Antibody design against a Uma2 family endonuclease

A lone tryptophan, in a loop just past the end of a strand, was the most distinctive residue of the site on this target, a Uma2 family endonuclease from Clostridium perfringens. The binder was an antibody Fv. All structures and binding outcomes described here came from computation, and none was measured.

Target sequence: MGVPDAKIYTLDEYNKLRESSKDLYEFIDGEIIKLWSPSTMHQTVALNLGMELKKYFSKSKCKVMLAPYDVFLSKDDIKTDVVIPDISVMCDKSGFDDKRYKGVPTLIGV

Starting design: VH: EVQLVQSGAEVKKPGESLKISCKGSGYIFTISRVGWVRQMPGKGLEWMGVIRPYSSSTRYSPSFQGQVTISADKSISTAYLQWSSLKASDTAMYYCARIQNVRAGGRYYFDMDVWGKGTTVTVSS VL: QSVLTQPPSASGTPGQRVTISCSGSSSNSDRYTVYWYQQLPGTAPKLFIYRNNNRASGVPDRFSGSKSGTSASLAISGLRSEDEADYYCAAIDNSSATTVFGTGTKVTVL

Computed backbone of the complex, before any changes:
């Protein structure tokens, strides 16, 4: 068990980074991780999976979302991880706001 | 654009100290790491170590542990490689390289993607 | 000490395919990821292949990488005179960024 880094980023530092950069970053356990751009094949697979999920959920109130779309895994405005899944499904509408989802999605695909 | 600008060539005598620099520009220095690589004349690439400037945390190759000091000053986006007492065998080209923590396809990686042009260090008696 | 072994040299005539192997104990399956660097005479190394098999921006599609078990390979199809350079593999630890470079291969175009 190494302890190479005792100091971690804050959510506020992460949010400032997102406002000042065109790149996508996730925030996991106090670490900032760059999200790499998808390949042509990755895009194709993500789209096909999204179509199947949309079809499966077509008669429900669930929403199927594709990247980029920020998911704040907790409703805590101070402490949360932030992920940008390739695909997510949200059946709890209370987590949506204008630009992001706050809460745990029904399904995530990365 | 994204650049690592290294300090100029150095000519030193054995026993002298030296600190060479690597300044990052065109990206956010504190969210990445800087690696140091030695290339002795006519030889291959040797990994020396890596620093995370945000925390100053370092990791060294076993071959270089105790032989050099890697440090950073994040306020000026600069990493350093330092010797307290140079030897003739320290004669080499020294590169710095940016290392980014990335996620792709559900897995995590470190990409060593951008290199400085190198600093030539010559140690002769 | 981990060592990544490459052939010291490889050669071909224009249009031929050249393959460079990279093998060693530090290529443990999921802990390490392979990268390839081209070093033209008198210049810094340049990233050509990242994460085993992806071409870096601006790298011609005649360059390809692969990884199988403890072995990795760089292939240059349609060899051209400008491909004459030293090529290094590197294994980069996915958790620590600890890196091991290969011994290097000088590619000569005959």
């Amino acid at each position: 068990m190494g302890v190479p880094d005792a100091k971690i980023y804050t959510l506020d530092e992460y949010n400032k980074l997102r406002e000042s950069s065109k790149d996508l970053y996730e925030f996991i356990d106090g670490e900032i991780i760059k999200l790499w751009s998808p390949s042509t094949m990755h895009q194709t697979v993500a789209l096909n999976l999204g179509m199947e999920l949309k079809k499966y959920f077509s008669k429900s109130k669930c929403k199927v979302m594709l990247a980029p779309y920020d998911v704040f895994l907790s409703k805590d405005d101070i402490k949360t991880d932030v992920v940008i899944p390739d695909i997510s499904v949200m059946c709890d509408k209370s987590g949506f706001d204008d630009k992001r989802y706050k809460g745990v999605p029904t399904l995530i695909g990365v | 654009e994204v650049q690592l600008v290294q300090s100029g060539a150095e000519v030193k005598k054995p026993g002298e100290s030296l600190k060479i620099s690597c300044k990052g520009s065109g990206y956010i220095f504190t969210i990445s790491r800087v690696g140091w690589v030695r290339q002795m004349p006519g030889k291959g690439l040797e990994w020396m170590g890596v620093i995370r400037p945000y925390s100053s945390s370092t990791r060294y190759s076993p071959s270089f542990q105790g032989q050099v000091t890697i440090s950073a000053d994040k306020s000026i986006s600069t990493a350093y490689l330092q010797w307290s007492s140079l030897k003739a065998s320290d004669t080499a080209m020294y590169y710095c390289a940016r290392i980014q923590n990335v996620r792709a396809g559900g897995r995590y990686y470190f990409d060593m993607d951008v290199w400085g042009k190198g600093t030539t260090v010559t140690v002769s008696s | 000490q981990s060592v990544l072994t490459q052939p010291p040299s490889a050669s071909g005539t224009p249009g031929q395919r050249v393959t460079i192997s990279c093998s060693g104990s530090s290529s443990n399956s999921d802990r390490y990821t392979v990268y390839w660097y081209q070093q033209l005479p008198g210049t810094a190394p340049k990233l050509f292949i990242y994460r085993n098999n992806n071409r870096a921006s601006g790298v011609p599609d005649r360059f390809s990488g692969s990884k199988s078990g403890t072995s990795a390979s760089l292939a240059i199809s349609g060899l051209r005179s400008e491909d004459e350079a030293d090529y290094y593999c590197a294994a980069i630890d996915n958790s620590s960024a600890t890196t091991v470079f290969g011994t290097g291969t000088k590619v000569t175009v005959l």

Heavy and light chain residues carry the prefixes H: and L:, and target residues have none. Numbering is sequential along each chain and follows no antibody scheme. A script chose the substitutions, and each candidate was built from and compared with the baseline, the leading design at that point.

At the start, CDR-H1 and CDR-H2 met the target around D5, K7, I8, Y9, E13, Y25 and E31. CDR-H3 ran along I33, K34 and L35, with H:R103 forming a salt bridge to E26. The tryptophan, W36, lay against L:Y50 and L:R51.

The first candidate carried H:N101→D in CDR-H3, and predicted binding was far weaker. The asparagine had rested against I33 while its backbone hydrogen-bonded to that of K34. With aspartate, the complex could not be modelled reliably, so no new contacts could be read. The two side chains are almost the same shape, which suggests the trouble was a negative charge beside hydrophobic I33 and near acidic E31. The starting design remained the baseline.

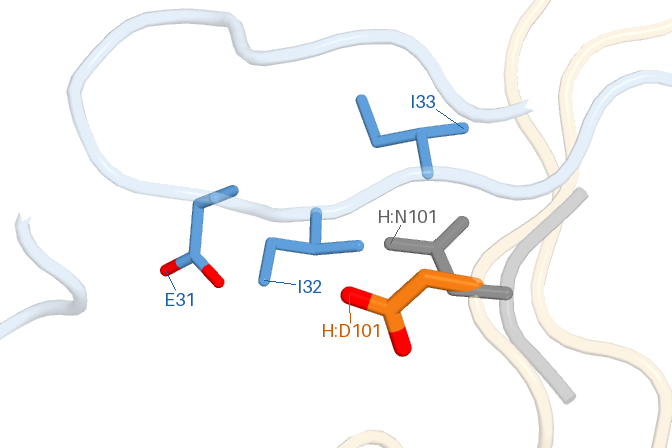
H:N101→D near E31, I32 and I33, with the old side chain in gray, the new one in orange and target residues in blue. Here and below, any dashes link polar atoms that lie close in one sampled model; the text goes by what most predictions agree on, which may be fewer bonds.

Pairing H:T30→F in CDR-H1 with H:R52→N in CDR-H2 left computed binding about level. Phenylalanine kept the backbone hydrogen bond to Y9 and added side-chain contact with it. Asparagine still touched and hydrogen-bonded to D5, but lost the arginine's salt bridges to D5 and E31 and its hydrogen bond to the K7 backbone. Further contacts appeared with M1, G2 and D5. Gains may have offset losses, and neither substitution was kept.

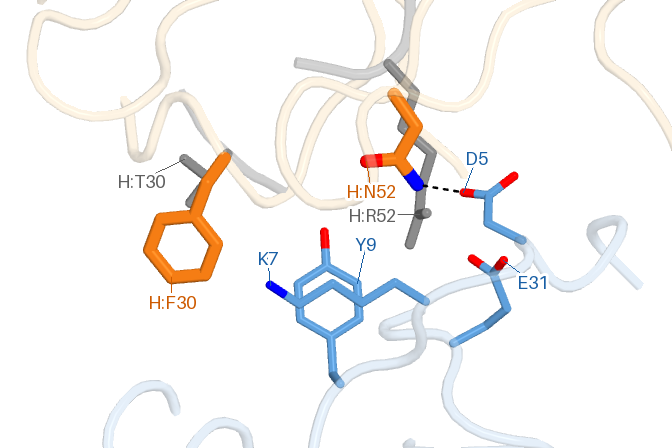
H:R52→N and H:T30→F, shown with D5, K7, Y9 and E31.

With H:T30→W alone, the predicted effect was positive. Threonine had offered only its backbone hydrogen bond to Y9. Tryptophan preserved that bond and laid its rings against Y9, E13 and I32, probably covering a largely nonpolar patch that the small side chain could not reach. This candidate became the baseline.

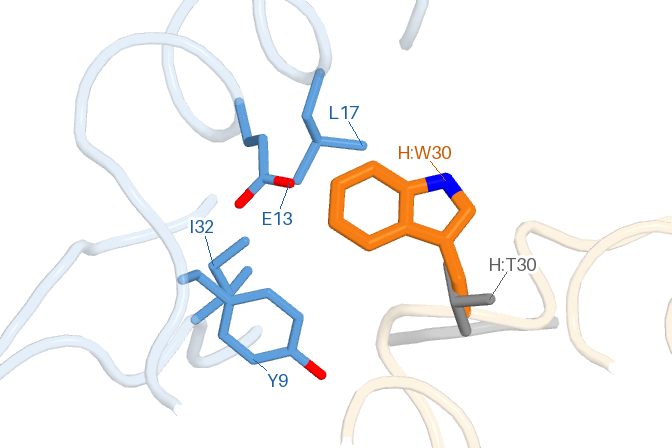
H:T30→W beside Y9, E13, L17 and I32.

The candidate combining H:Y108→F in CDR-H3 with L:Y50→V in the framework was predicted to bind better. Phenylalanine stayed against I28 and I33 and also reached M1. Valine only brushed W36, where the tyrosine had made full contact, and H:V102 now settled against that residue. Removing a hydroxyl beside two isoleucines may have helped, as may the rearrangement around W36, but the effects could not be separated. Both substitutions were carried forward.

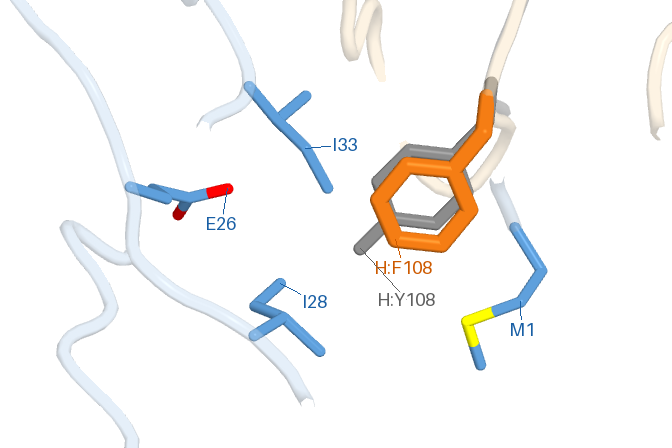
H:Y108→F among M1, E26, I28 and I33.

Computed binding went up with H:I28→S in CDR-H1 and H:G106→S in CDR-H3. In the baseline, H:I28 had leaned on L17. Serine hardly reached it, and H:W30 gained contact with L17 instead. Position 106 merely grazed V110 before and after. The smaller residue at 28 may have made room for the tryptophan, though neither change was tested alone. Both entered the baseline.

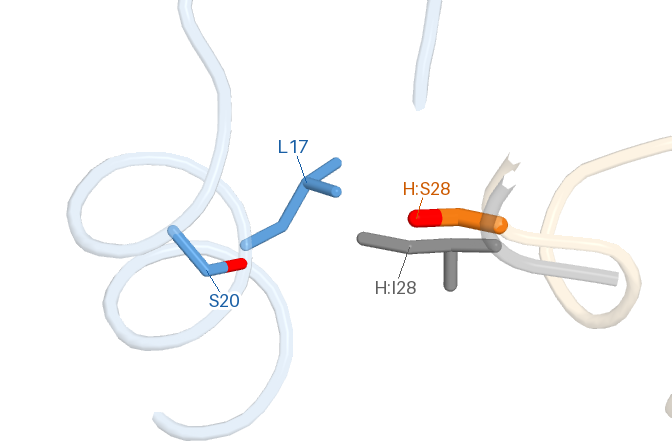
H:I28→S next to L17 and S20.

H:S55→T in CDR-H2 made no appreciable difference to predicted binding. A faint contact with K7 became a faint one with I8. H:W30 lost L17, and the hydrogen bonds from H:R52 and H:Y54 to the backbones of K7 and I8 disappeared. The contacts did not explain why these losses cost so little. Serine was retained.

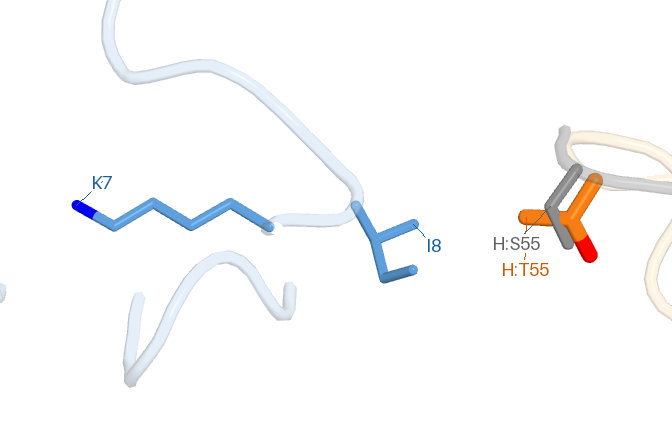
H:S55→T near K7 and I8.

For H:W30→N together with H:G105→F in CDR-H3, the predicted effect was negative. Asparagine held the backbone hydrogen bond to Y9 but gave up the tryptophan's packing against Y9, E13, L17 and I32. Phenylalanine reached W36 and H42, where glycine had only skimmed V110. Loss of the large aromatic at 30 seemed the likelier cause, given the earlier gain there, although replacing a loop glycine could also have hurt. The pair was dropped.

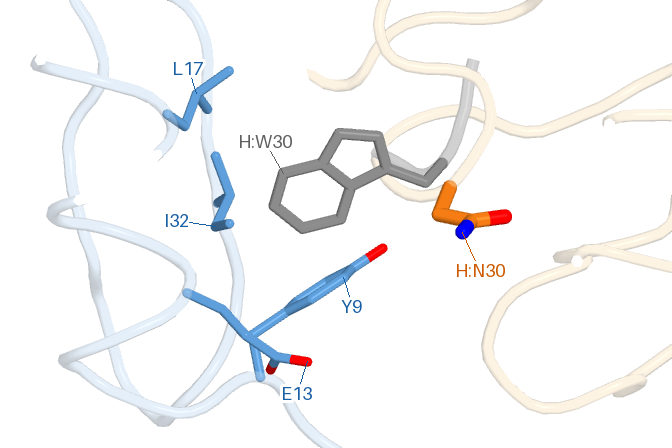
H:W30→N with Y9, E13, L17 and I32.

Computed binding was essentially unchanged by H:T58→V in CDR-H2. Neither residue made lasting contact with the target, so exchanging a hydroxyl for a methyl presumably had little to act on. The baseline stood.

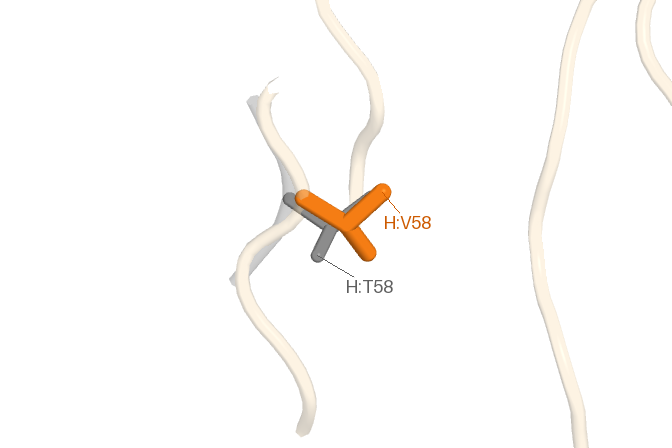
H:T58→V, with no target residue close enough to be drawn.

The candidate with H:I31→Y in CDR-H1 was predicted to bind worse. In the baseline, isoleucine sat among Y9, L17, Y25 and I32. Tyrosine lost Y25 and met E13, hydrogen-bonding to its backbone, while neighbouring H:W30 lost L17 and I32. The larger ring apparently disturbed a fit that the two binder residues shared, and the new hydrogen bond did not compensate. Isoleucine stayed.

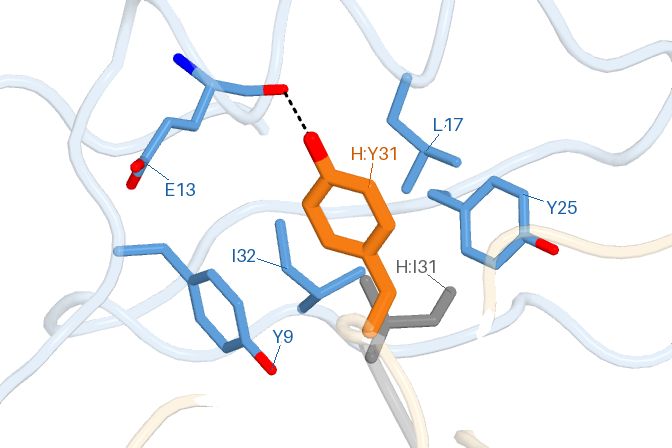
H:I31→Y among Y9, E13, L17, Y25 and I32.

When H:I31→L was combined with the reversion H:F108→Y, computed binding went down sharply. Leucine touched the same residues as isoleucine, tyrosine kept I28 and I33 and added M1, and H:W30 lost L17. Such modest contact changes did not account for so large a fall. Altered branching at 31 or the restored hydroxyl at 108 could have contributed, and both were discarded.

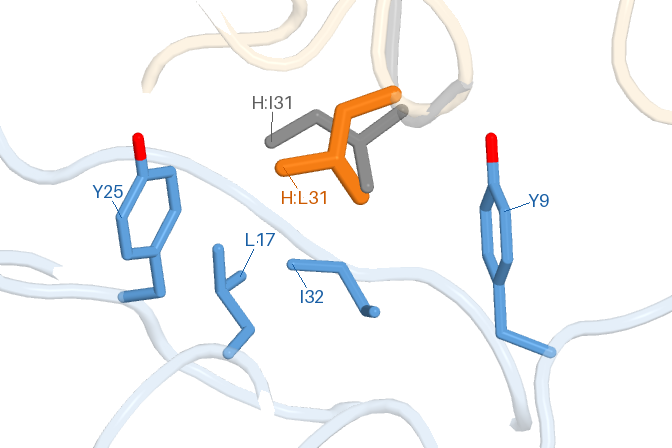
H:I31→L among Y9, L17, Y25 and I32.

The predicted effect of H:R33→K in CDR-H1 was neutral. The arginine had formed a salt bridge with D5 in the starting design, but in this baseline it only brushed E31. Lysine made no persistent contact, and H:R52 lost its hydrogen bond to the K7 backbone. Position 33 seemed to contribute little directly, and the substitution was not adopted.

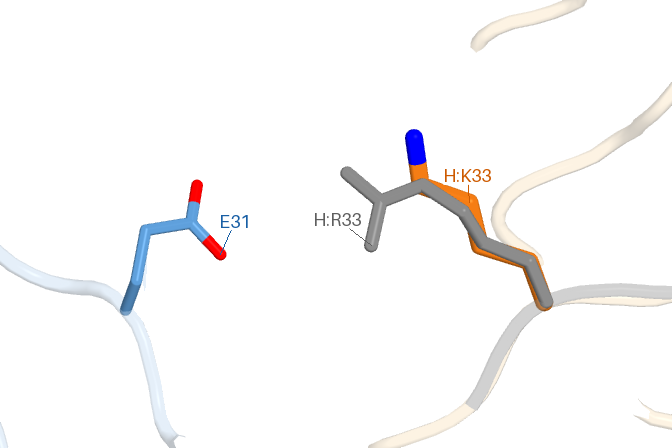
H:R33→K near E31.

H:S55→N with H:V102→G gave roughly the same predicted binding as the baseline. Asparagine lost the serine's slight touch on K7, and glycine traded the valine's contact with W36 for glancing ones with I33, K34 and W36. H:Y109 and H:D111 moved against W36, and H:R103 replaced H:N101 against I33. H:I31 lost I32, and H:R52 lost its bond to K7. Neighbouring residues appeared able to fill in for the valine, but the baseline was kept.

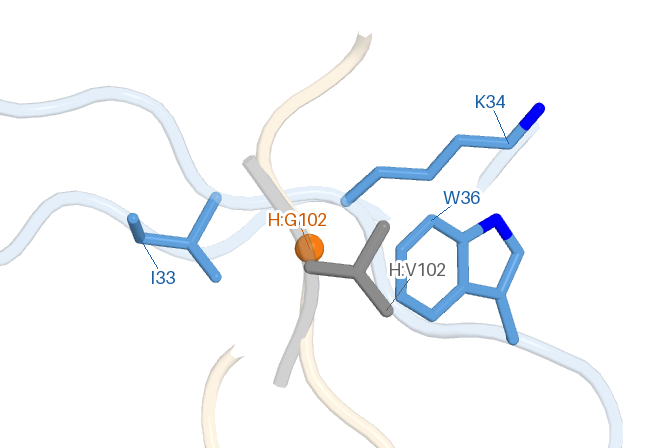
H:V102→G beside I33, K34 and W36.

Computed binding also held steady with the reversion H:S106→G and L:R51→D in CDR-L2. Position 106 still just grazed V110. Aspartate gave up the arginine's contact with W36, H:N101 lost I33, and H:R98 came near the similarly charged K34. Unless the effects cancelled, neither H:S106 nor L:R51 mattered much. This candidate was set aside.

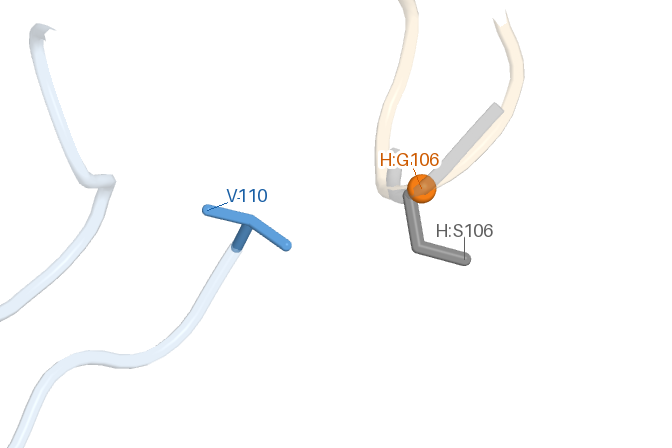
H:S106→G near V110.

Predicted binding was much weaker for H:W30→V with H:R103→W, and no dependable model of the complex emerged. Besides removing the large aromatic at 30, the pair removed an arginine that lay against E26, L35 and V110, formed a salt bridge with E26 and hydrogen-bonded to the I84 backbone. Its own backbone had paired with K34 and W36. Tryptophan lacks the charge and flexible reach that probably suited this spot, but the two losses could not be weighed separately. Neither change was kept.

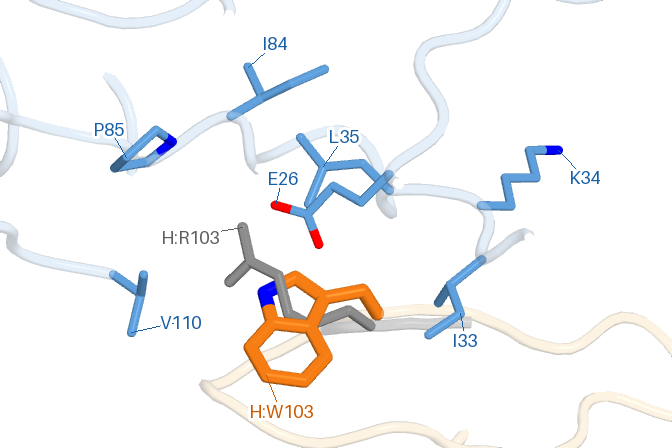
H:R103→W laid onto the baseline's pose, with E26, I33, K34, L35, I84, P85 and V110.

The candidate with H:N101→V and L:R51→D was predicted to bind worse. Valine kept the contact with I33 and the backbone hydrogen bond to K34, while aspartate again lost W36. H:R33 gained a salt bridge to E31, and H:W30 lost L17. Since L:R51→D had been tolerated in another pairing, valine was the likelier cause, although its contacts did not show why. The baseline was unchanged.

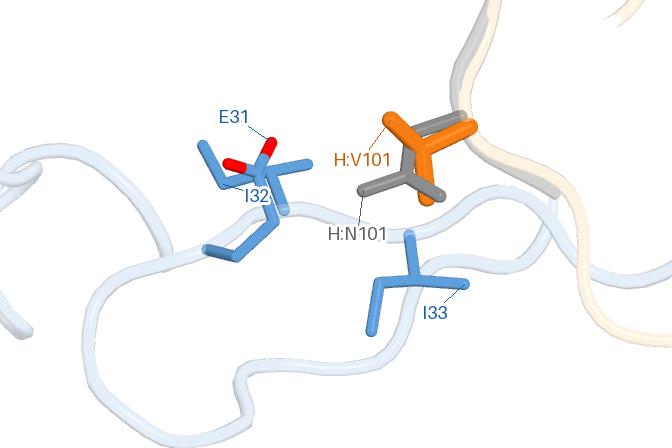
H:N101→V near E31, I32 and I33.

The best design overall carried H:I28→S, H:T30→W, H:G106→S, H:Y108→F and L:Y50→V. It was predicted to bind far better than the starting design, with moderate confidence in the modelled interface.

Final design: VH: EVQLVQSGAEVKKPGESLKISCKGSGYSFWISRVGWVRQMPGKGLEWMGVIRPYSSSTRYSPSFQGQVTISADKSISTAYLQWSSLKASDTAMYYCARIQNVRAGSRFYFDMDVWGKGTTVTVSS VL: QSVLTQPPSASGTPGQRVTISCSGSSSNSDRYTVYWYQQLPGTAPKLFIVRNNNRASGVPDRFSGSKSGTSASLAISGLRSEDEADYYCAAIDNSSATTVFGTGTKVTVL

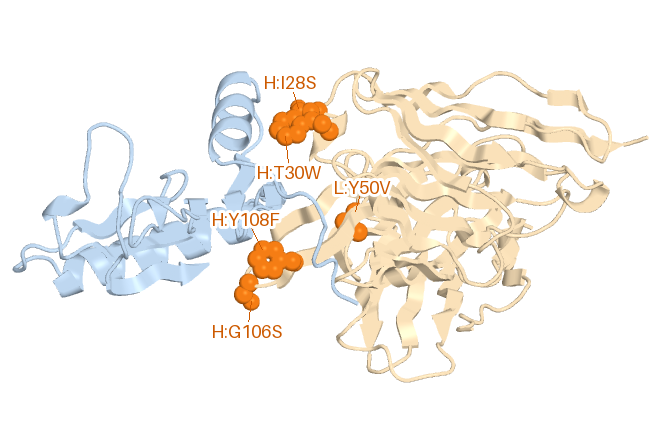
The whole final complex, with the target in pale blue, the binder in pale orange and the side chains that differ from the start as orange spheres.

The predictions favored a large aromatic over the patch formed by Y9, E13, L17 and I32, and H:W30 was the only improvement isolated by a single substitution. Beside it they favored H:I31, which also reached Y25, and a small residue at H:28, though that evidence came from a pair. In CDR-H2, H:R52 supplied a salt bridge to E31, and H:Y54, which was never varied, covered K7, I8, Y9 and E13.

Along the strand, the favored design paired the CDR-H3 backbone with K34 and W36. It placed neutral, polar H:N101 against I33, long, positive H:R103 at E26, and nonpolar H:F108 over I28 and I33. W36 accepted varied partners, and the changes tried at H:33, H:55 and H:58 mattered little. The predictions argued against a negative charge at H:101 and a bulky ring at H:31. Less certainly, because they came in pairs, they also argued against shrinking H:W30, replacing H:R103, valine at H:101, and leucine at H:31 alongside tyrosine at H:108.